# A nanobody against a tail collar domain

The target is the tail collar domain from Rivihabitans pingtungensis. The site spans a helical patch and nearby loops, including the C-terminal tail.

Target sequence: MEAFIGTIMPWAGNYVPQGWLACDGATYSFMQQSQFQALYAVIGNTYGGSSAAQTFAVPDLRGRVPMGAGNALRPGTVTTLSVGAGTTQLPALAVNYIICYNGLFPMRDD

Starting nanobody (VHH): QVQLQESGGGLVQAGGSLRLSCTYSGQIDDVIAFGWFRQAPGKERETVATILKGGTWTQYADAVKGRFTISRDNAKDTVYLEMNSLKPEDTAVYYCASGKRSYSRRRPYNWGQGTQVTVSS

Backbone model:
């Protein structure tokens, strides 16, 4: 079963699968790298790049916790969370995140 | 908002060809793609082909790959579906639709009224 273009998922494998990109904030040219045109159509410049330069960026999830977006925190917002009053630390496990650029185009609105 | 109007449907013998047209008008600034869909009697509507508003990227359903071609003429504000080697299984109402980059679950749906394609054996 193919994923929708724009799907983000955690990934534990050693290599990024074909059809996916690491969510490392990299910038891509949707005109010079035509395989990324559909991903650009889905996410636009929400995570960076410039339409004037014909580029876009994938999310940078390195060292960050993804959280639900909404009216208070728009997609693409980078923020920090305050915890406790001291030097509170939370246990965490780093995994890679990947985003689909080659899959089903999410045009359906059923 | 976008207005869509399909044309070009009709009756054709198996093995024949048709070209469907979808003329669009109105605000397309937030449209990212156009598509052709079809619905046969008693079946759910299914995607046939997708083309981006910008660039050259297209995608086809497996059942039509190699036989159908989606294209766009920006000068005429028209999306086309060229259908070759038609089979009776291609008989359906064909719809043009536009898709937007939107997080909201709210409608409205931007569909045309549909055009009937009937392929006789």
């Amino acid at each position: 079963m193919e994923a929708f273009i724009g799907t983000i998922m955690p990934w534990a494998g050693n290599y990024v699968p074909q059809g996916w990109l690491a969510c490392d904030g990299a910038t891509y040219s949707f005109m010079q790298q035509s395989q990324f045109q559909a991903l650009y159509a889905v996410i636009g410049n929400t995570y960076g790049g410039s339409s004037a330069a014909q580029t876009f960026a994938v999310p940078d999830l390195r060292g960050r916790v993804p959280m639900g977006a909404g009216n208070a925190l728009r997609p693409g917002t980078v923020t920090t969370l305050s915890v406790g009053a001291g030097t509170t630390q939370l246990p965490a496990l780093a995994v890679n995140y990947i985003i689909c650029y080659n899959g089903l185009f999410p045009m359906r609105d059923d | 908002q976008v207005q869509l109007q399909e044309s070009g449907g009709g009756l054709v013998q198996a093995g024949g060809s048709l070209r469907l047209s979808c003329t669009y008008s109105g605000q397309i600034d937030d449209v990212i793609a156009f598509g052709w869909f079809r619905q046969a009697p008693g079946k759910e509507r299914e995607t046939v082909a997708t083309i981006l508003k910008g660039g050259t990227w297209t995608q086809y359903a497996d059942a039509v790959k190699g036989r159908f071609t989606i294209s766009r003429d920006n000068a005429k504000d028209t999306v086309y579906l060229e259908m070759n080697s038609l089979k009776p299984e291609d008989t359906a109402v064909y719809y043009c639709a536009s898709g937007k980059r939107s997080y909201s679950r709210r409608r409205p749906y931007n569909w045309g009224q549909g055009t009937q394609v009937t392929v006789s054996s």

All structures and binding outcomes here are computed predictions, not measurements. Numbering is sequential along each chain, rather than by an antibody scheme, and residues belong to the binder unless marked as the target's.

## CDR2 and the flanking loops

Problem: What does p.Phe34Leu/p.Leu52Pro/p.Tyr109Arg do?

Solution: The mutant ranks far lower than the start, with no reliable pose. Originally, Leu52 packs against target Gln37, Ala41 and Phe105, and Tyr109 against target Asp109. Proline may distort CDR2, but its effect is not isolated.

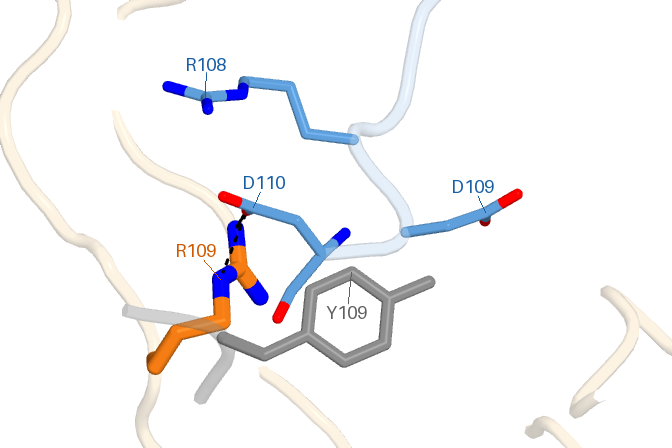
The edit p.Tyr109Arg near target Arg108, Asp109 and Asp110, with the old side chain gray, the new orange and target residues blue. These views use one predicted model apiece and draw its polar contacts as dashes; a bond that most other predictions lack is treated as absent in the text.

Problem: How does p.Leu52Trp/p.Gly54Tyr fare?

Solution: It ranks far lower and cannot be placed confidently, so the start stays. Gly54 only grazes target Gln37, whereas Leu52 sits among several target residues, where tryptophan may be too bulky.

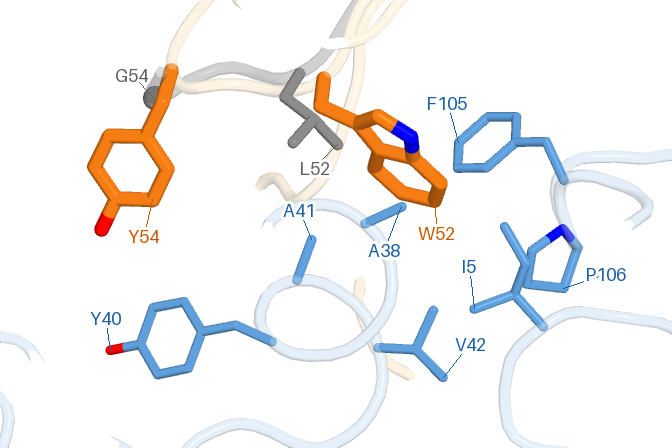
The edits p.Leu52Trp/p.Gly54Tyr near target Ala38, Ala41 and Phe105.

Problem: What about p.Gly54Tyr/p.Pro108Lys/p.Tyr109Ser?

Solution: It ranks higher and becomes the best design so far. Tyr54 and Lys108 merely brush the target. Ser109 gives up tyrosine's packing on target Asp109, whose backbone now hydrogen-bonds to framework Trp111. The smaller residue may let the tail settle differently.

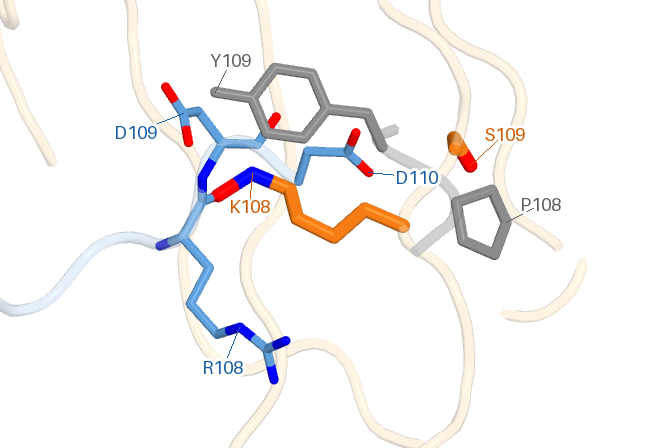
The edits p.Tyr109Ser/p.Pro108Lys near target Asp109 and Asp110, with the old binder overlaid on the new pose.

Problem: What follows from p.Gly35Leu/p.Tyr54Arg/p.Gly55Asp/p.Gly99Leu?

Solution: Predicted binding is far worse, and no dependable pose emerges. The replaced residues lightly touch target Gln37 or Met107. Losing three glycines together might crowd or strain the loops.

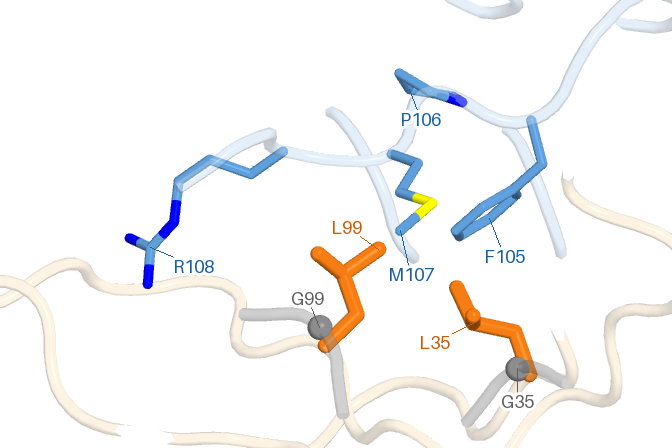
The edits p.Gly99Leu/p.Gly35Leu near target Phe105 and Met107.

Problem: How does p.Leu52Val/p.Trp57Phe/p.Gly99Tyr compare?

Solution: It ranks lower. Tyr99 gains packing against target Met107 and Arg108, but Val52 loses the target helix, and Phe57 lacks tryptophan's reach to target Ile5 and Phe105. The thinner CDR2 packing probably outweighs the gain.

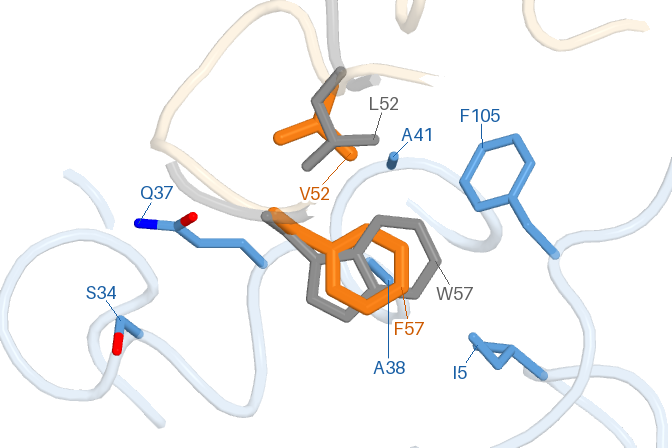
The edits p.Trp57Phe/p.Leu52Val near target Ile5, Ala38 and Phe105.

Problem: What happens with p.Gly55Tyr/p.Arg101Met/p.Lys108His?

Solution: The mutant is predicted to bind worse. Tyr55 spreads over target Phe30, Met31, Gln37 and Tyr40, while Met101 cannot keep arginine's hydrogen bond to the target Ala41 backbone. Added contact does not guarantee a better rank.

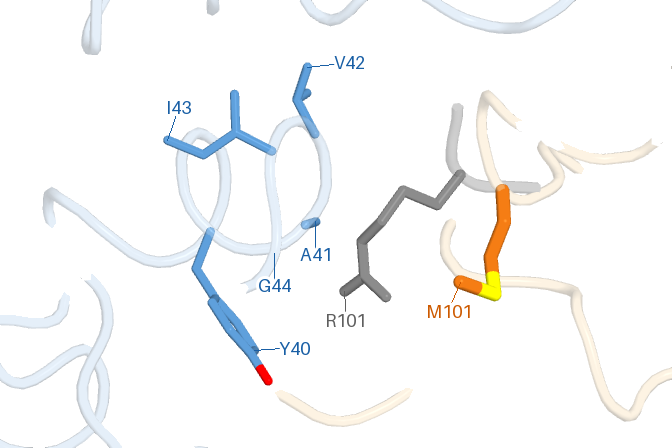
The edit p.Arg101Met near target Ala41, Val42 and Gly44.

Problem: Where does p.Phe34Leu/p.Leu52Val/p.Lys100Glu rank?

Solution: It ranks higher, and all three edits carry forward. Val52 retains packing only on target Gln37, Leu34 skims target Met107, and Glu100 makes no lasting contact. Ser104 gains a backbone hydrogen bond to target Arg108, but the edited residues' contacts do not explain the improvement.

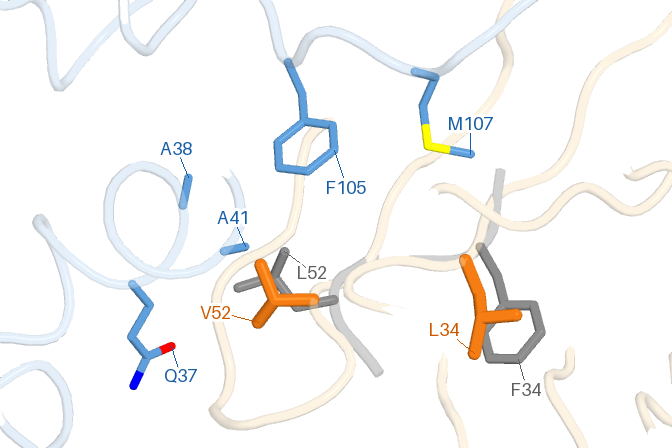
The edits p.Leu52Val/p.Phe34Leu near target Gln37, Phe105 and Met107.

## Between the target's tail and helix

Problem: What does p.Thr50Arg/p.Ser104Arg/p.Ser109Arg do?

Solution: It ranks far lower. Arg50 keeps contact with target Phe105, and Arg109 with target Asp110, but position 104 loses its backbone bond to target Arg108. Extra positive charge may suit this partly hydrophobic, arginine-bearing stretch poorly.

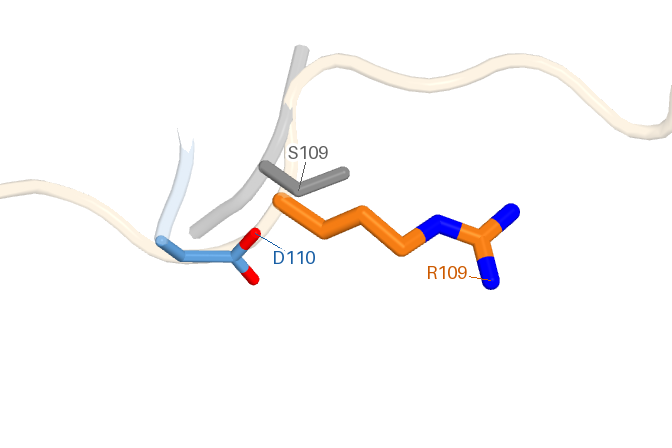
The edit p.Ser109Arg beside target Asp110.

Problem: How does p.Gly55Thr/p.Gly99Ala/p.Arg105Gly fare?

Solution: Much worse binding is predicted. Ala99 rests against target Met107 and Thr55 against target Gln37, yet Thr56 and Trp57 both lose their backbone hydrogen bonds to that glutamine. Threonine's branched side chain may shift the CDR2 turn.

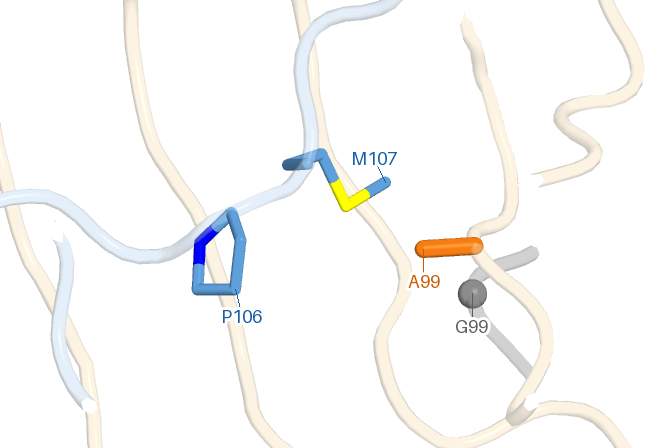
The edit p.Gly99Ala beside target Pro106 and Met107.

Problem: What about p.Leu34Phe/p.Gly99Leu/p.Ser104Ile/p.Arg107Ala?

Solution: This mutant ranks higher and is now the best design so far. Leu99 packs against target Met107 and Arg108, where glycine offers almost nothing. Ala107 removes a like charge beside target Arg108, and Tyr103 reaches target Arg74. Both filled space and reduced repulsion may contribute.

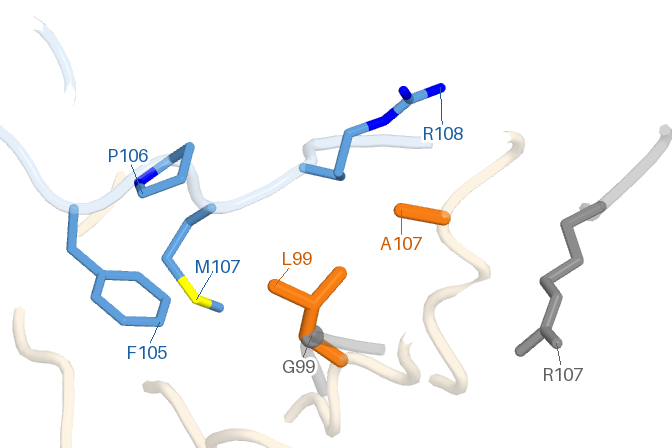
The edits p.Gly99Leu/p.Arg107Ala near target Met107 and Arg108.

Problem: What follows from p.Val52Leu/p.Ile104Thr/p.Arg105Leu/p.Ser109Val?

Solution: It ranks far lower. Leu52 trades target Ala38 for target Phe105. Val109, lacking a hydroxyl, loses serine's hydrogen bond to the target Arg108 backbone, and Leu99 also leaves that arginine, suggesting a looser hold on the tail.

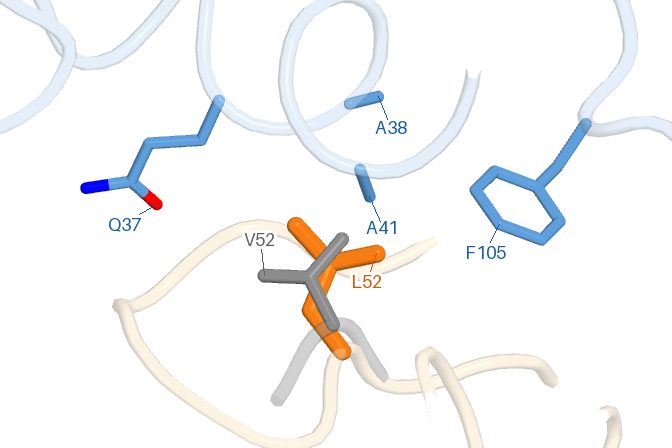
The edit p.Val52Leu near target Gln37, Ala38 and Phe105.

Problem: How does p.Val52Leu/p.Ala107Arg compare?

Solution: The pair is predicted to bind far worse. Leu52 keeps valine's contacts and adds target Phe105, while Arg107 only grazes target Pro106. Restored positive charge near the tail could be responsible, though neither edit is tested alone.

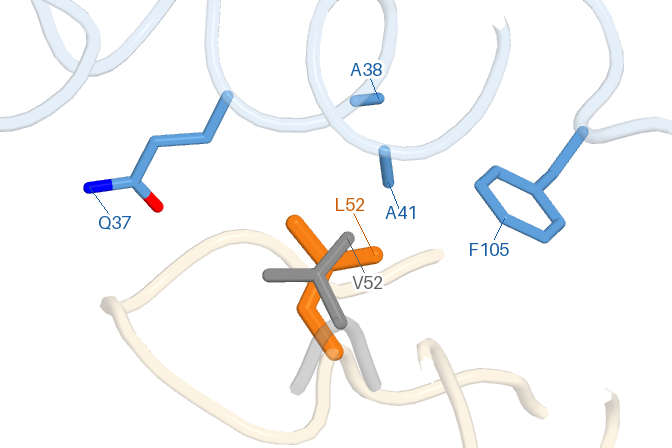
The edit p.Val52Leu amid target Gln37, Ala38, Ala41 and Phe105.

Problem: What happens with p.Thr50Asp/p.Tyr103Val/p.Ser109Ile?

Solution: The design ranks far lower. Asp50 puts a charge against hydrophobic target Phe105 and Met107, which is probably costly. Val103 loses target Arg74, and Ile109 exchanges a hydrogen bond to the tail for packing.

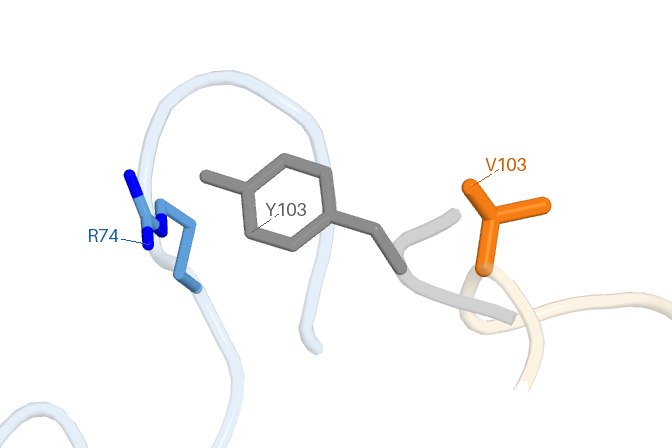
The edit p.Tyr103Val near target Arg74.

Problem: Where does p.Ala33Gly/p.Tyr103Lys rank?

Solution: It ranks far lower. Gly33 lacks the methyl group that meets target Phe105. Lys103 loses tyrosine's contact with target Arg74, perhaps through repulsion, and Ser109 loses its bond to the tail.

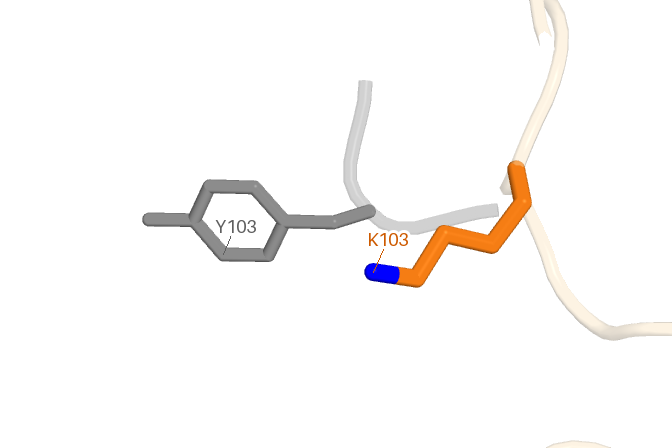
The edit p.Tyr103Lys, with the old binder overlaid on the new pose and no target residue close enough to draw.

## The rim of the interface

Problem: What does p.Ile32Leu/p.Thr56Tyr/p.Arg105Lys do?

Solution: Predicted binding is far worse. Tyr56 adds packing on target Met31, Ser34 and Gln37, but Trp57 loses its backbone bond to that glutamine, and Leu32 scarcely reaches target Ala41. The fit against the helix seems disturbed.

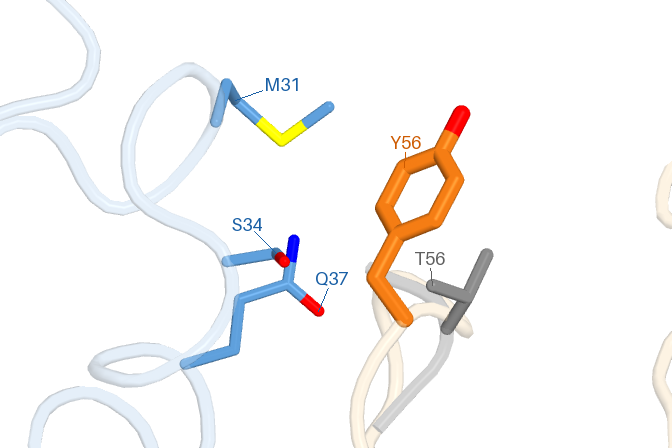
The edit p.Thr56Tyr beside target Met31, Ser34 and Gln37.

Problem: How does p.Tyr103Ser/p.Ile104Thr/p.Arg105Ile fare?

Solution: Its rank is essentially unchanged, and the edits are not kept. Ser103 replaces ring packing on target Arg74 with a backbone hydrogen bond, possibly an even trade. Positions 104 and 105 make little or no contact either way.

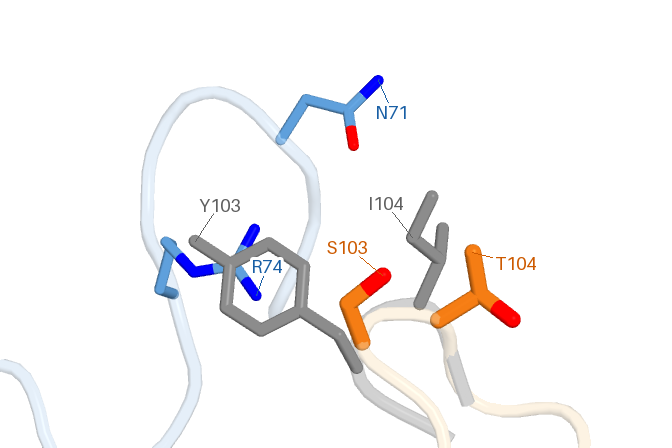
The edits p.Tyr103Ser/p.Ile104Thr near target Asn71 and Arg74.

Problem: What about p.Tyr103Ala/p.Ala107Pro/p.Ser109Tyr?

Solution: It ranks lower. Tyr109 preserves the bond to the target Arg108 backbone and adds packing, but Ala103 loses target Arg74 and Leu99 loses target Arg108. Proline may restrict CDR3 unfavorably.

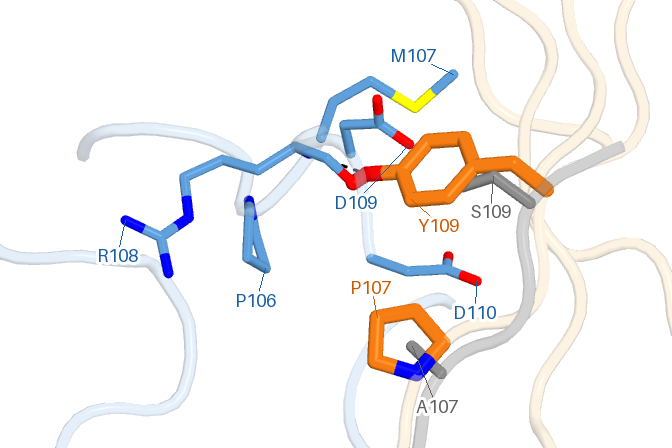
The edits p.Ser109Tyr/p.Ala107Pro near target Met107, Arg108 and Asp110.

Problem: What follows from p.Arg101Leu/p.Tyr103Gly?

Solution: Better binding is predicted, and both edits are kept. Leu101 gives up hydrogen bonds to the backbone of target Tyr40 and Ala41, and Gly103 releases target Arg74. Instead, Ile104 packs against that arginine and Arg105 against target Pro75. Glycine's flexibility may let CDR3 rearrange.

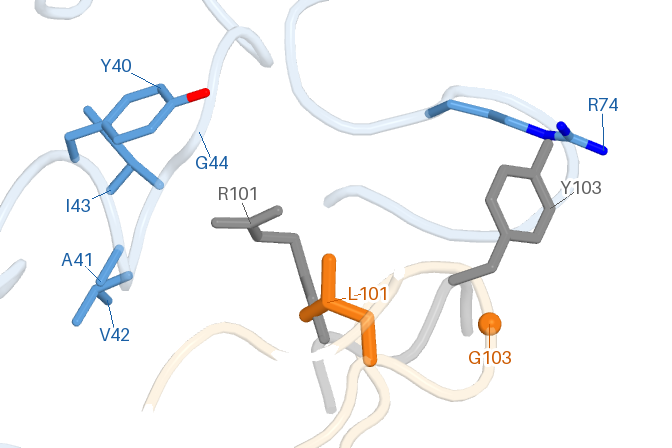
The edits p.Tyr103Gly/p.Arg101Leu near target Tyr40, Ala41 and Arg74.

Problem: How does p.Tyr54Phe/p.Trp57Tyr/p.Ser109Ala compare?

Solution: It ranks far lower, with no trustworthy pose. Tyr54 is peripheral, but Trp57 packs against target Ile5, Ala38 and Phe105, and Ser109 hydrogen-bonds to the tail. Losing the indole and serine's hydroxyl plausibly disrupts both patches.

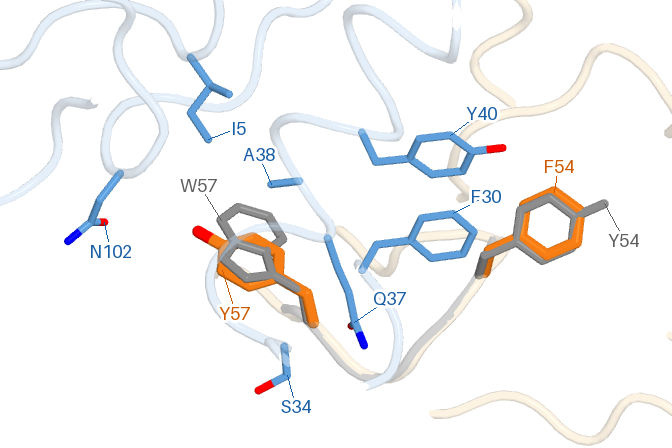
The edits p.Trp57Tyr/p.Tyr54Phe near target Ile5, Gln37 and Ala38.

## The whole interface

The best design overall is the mutant that adds p.Arg101Leu/p.Tyr103Gly. It ranks far higher than the start, and its interface is confidently predicted.

Final sequence: QVQLQESGGGLVQAGGSLRLSCTYSGQIDDVIAFGWFRQAPGKERETVATIVKYGTWTQYADAVKGRFTISRDNAKDTVYLEMNSLKPEDTAVYYCASLELSGIRRAKSNWGQGTQVTVSS

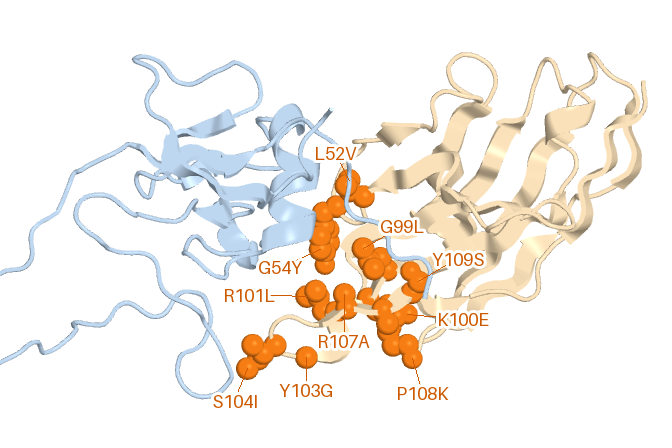
The final complex, target pale blue and binder pale orange, with side chains that differ from the start as orange spheres.

The predictions favor uncharged packing around target Phe105 and Met107: small Ala33 and Thr50, aliphatic Leu99, and aromatic Phe37 and Trp57, with Gln59 bonding to the nearby target backbone. At the target helix, they favor Ile32, compact Val52, and a CDR2 turn that preserves the backbone bonds from Thr56 and Trp57 to target Gln37.

Along the tail, the favored design has small Ala107 and hydrogen-bonding Ser109, while target Asp109 meets Trp111 and forms a salt bridge with framework Arg45. Ile104 and Arg105 extend the packing to target Arg74 and Pro75.

The predictions disfavor mutants with charge at binder position 50, proline or tryptophan at 52, a replacement for Gly55, a smaller ring at 57, or added arginines near the tail. Because every mutant combines edits, these single-position preferences remain inferences.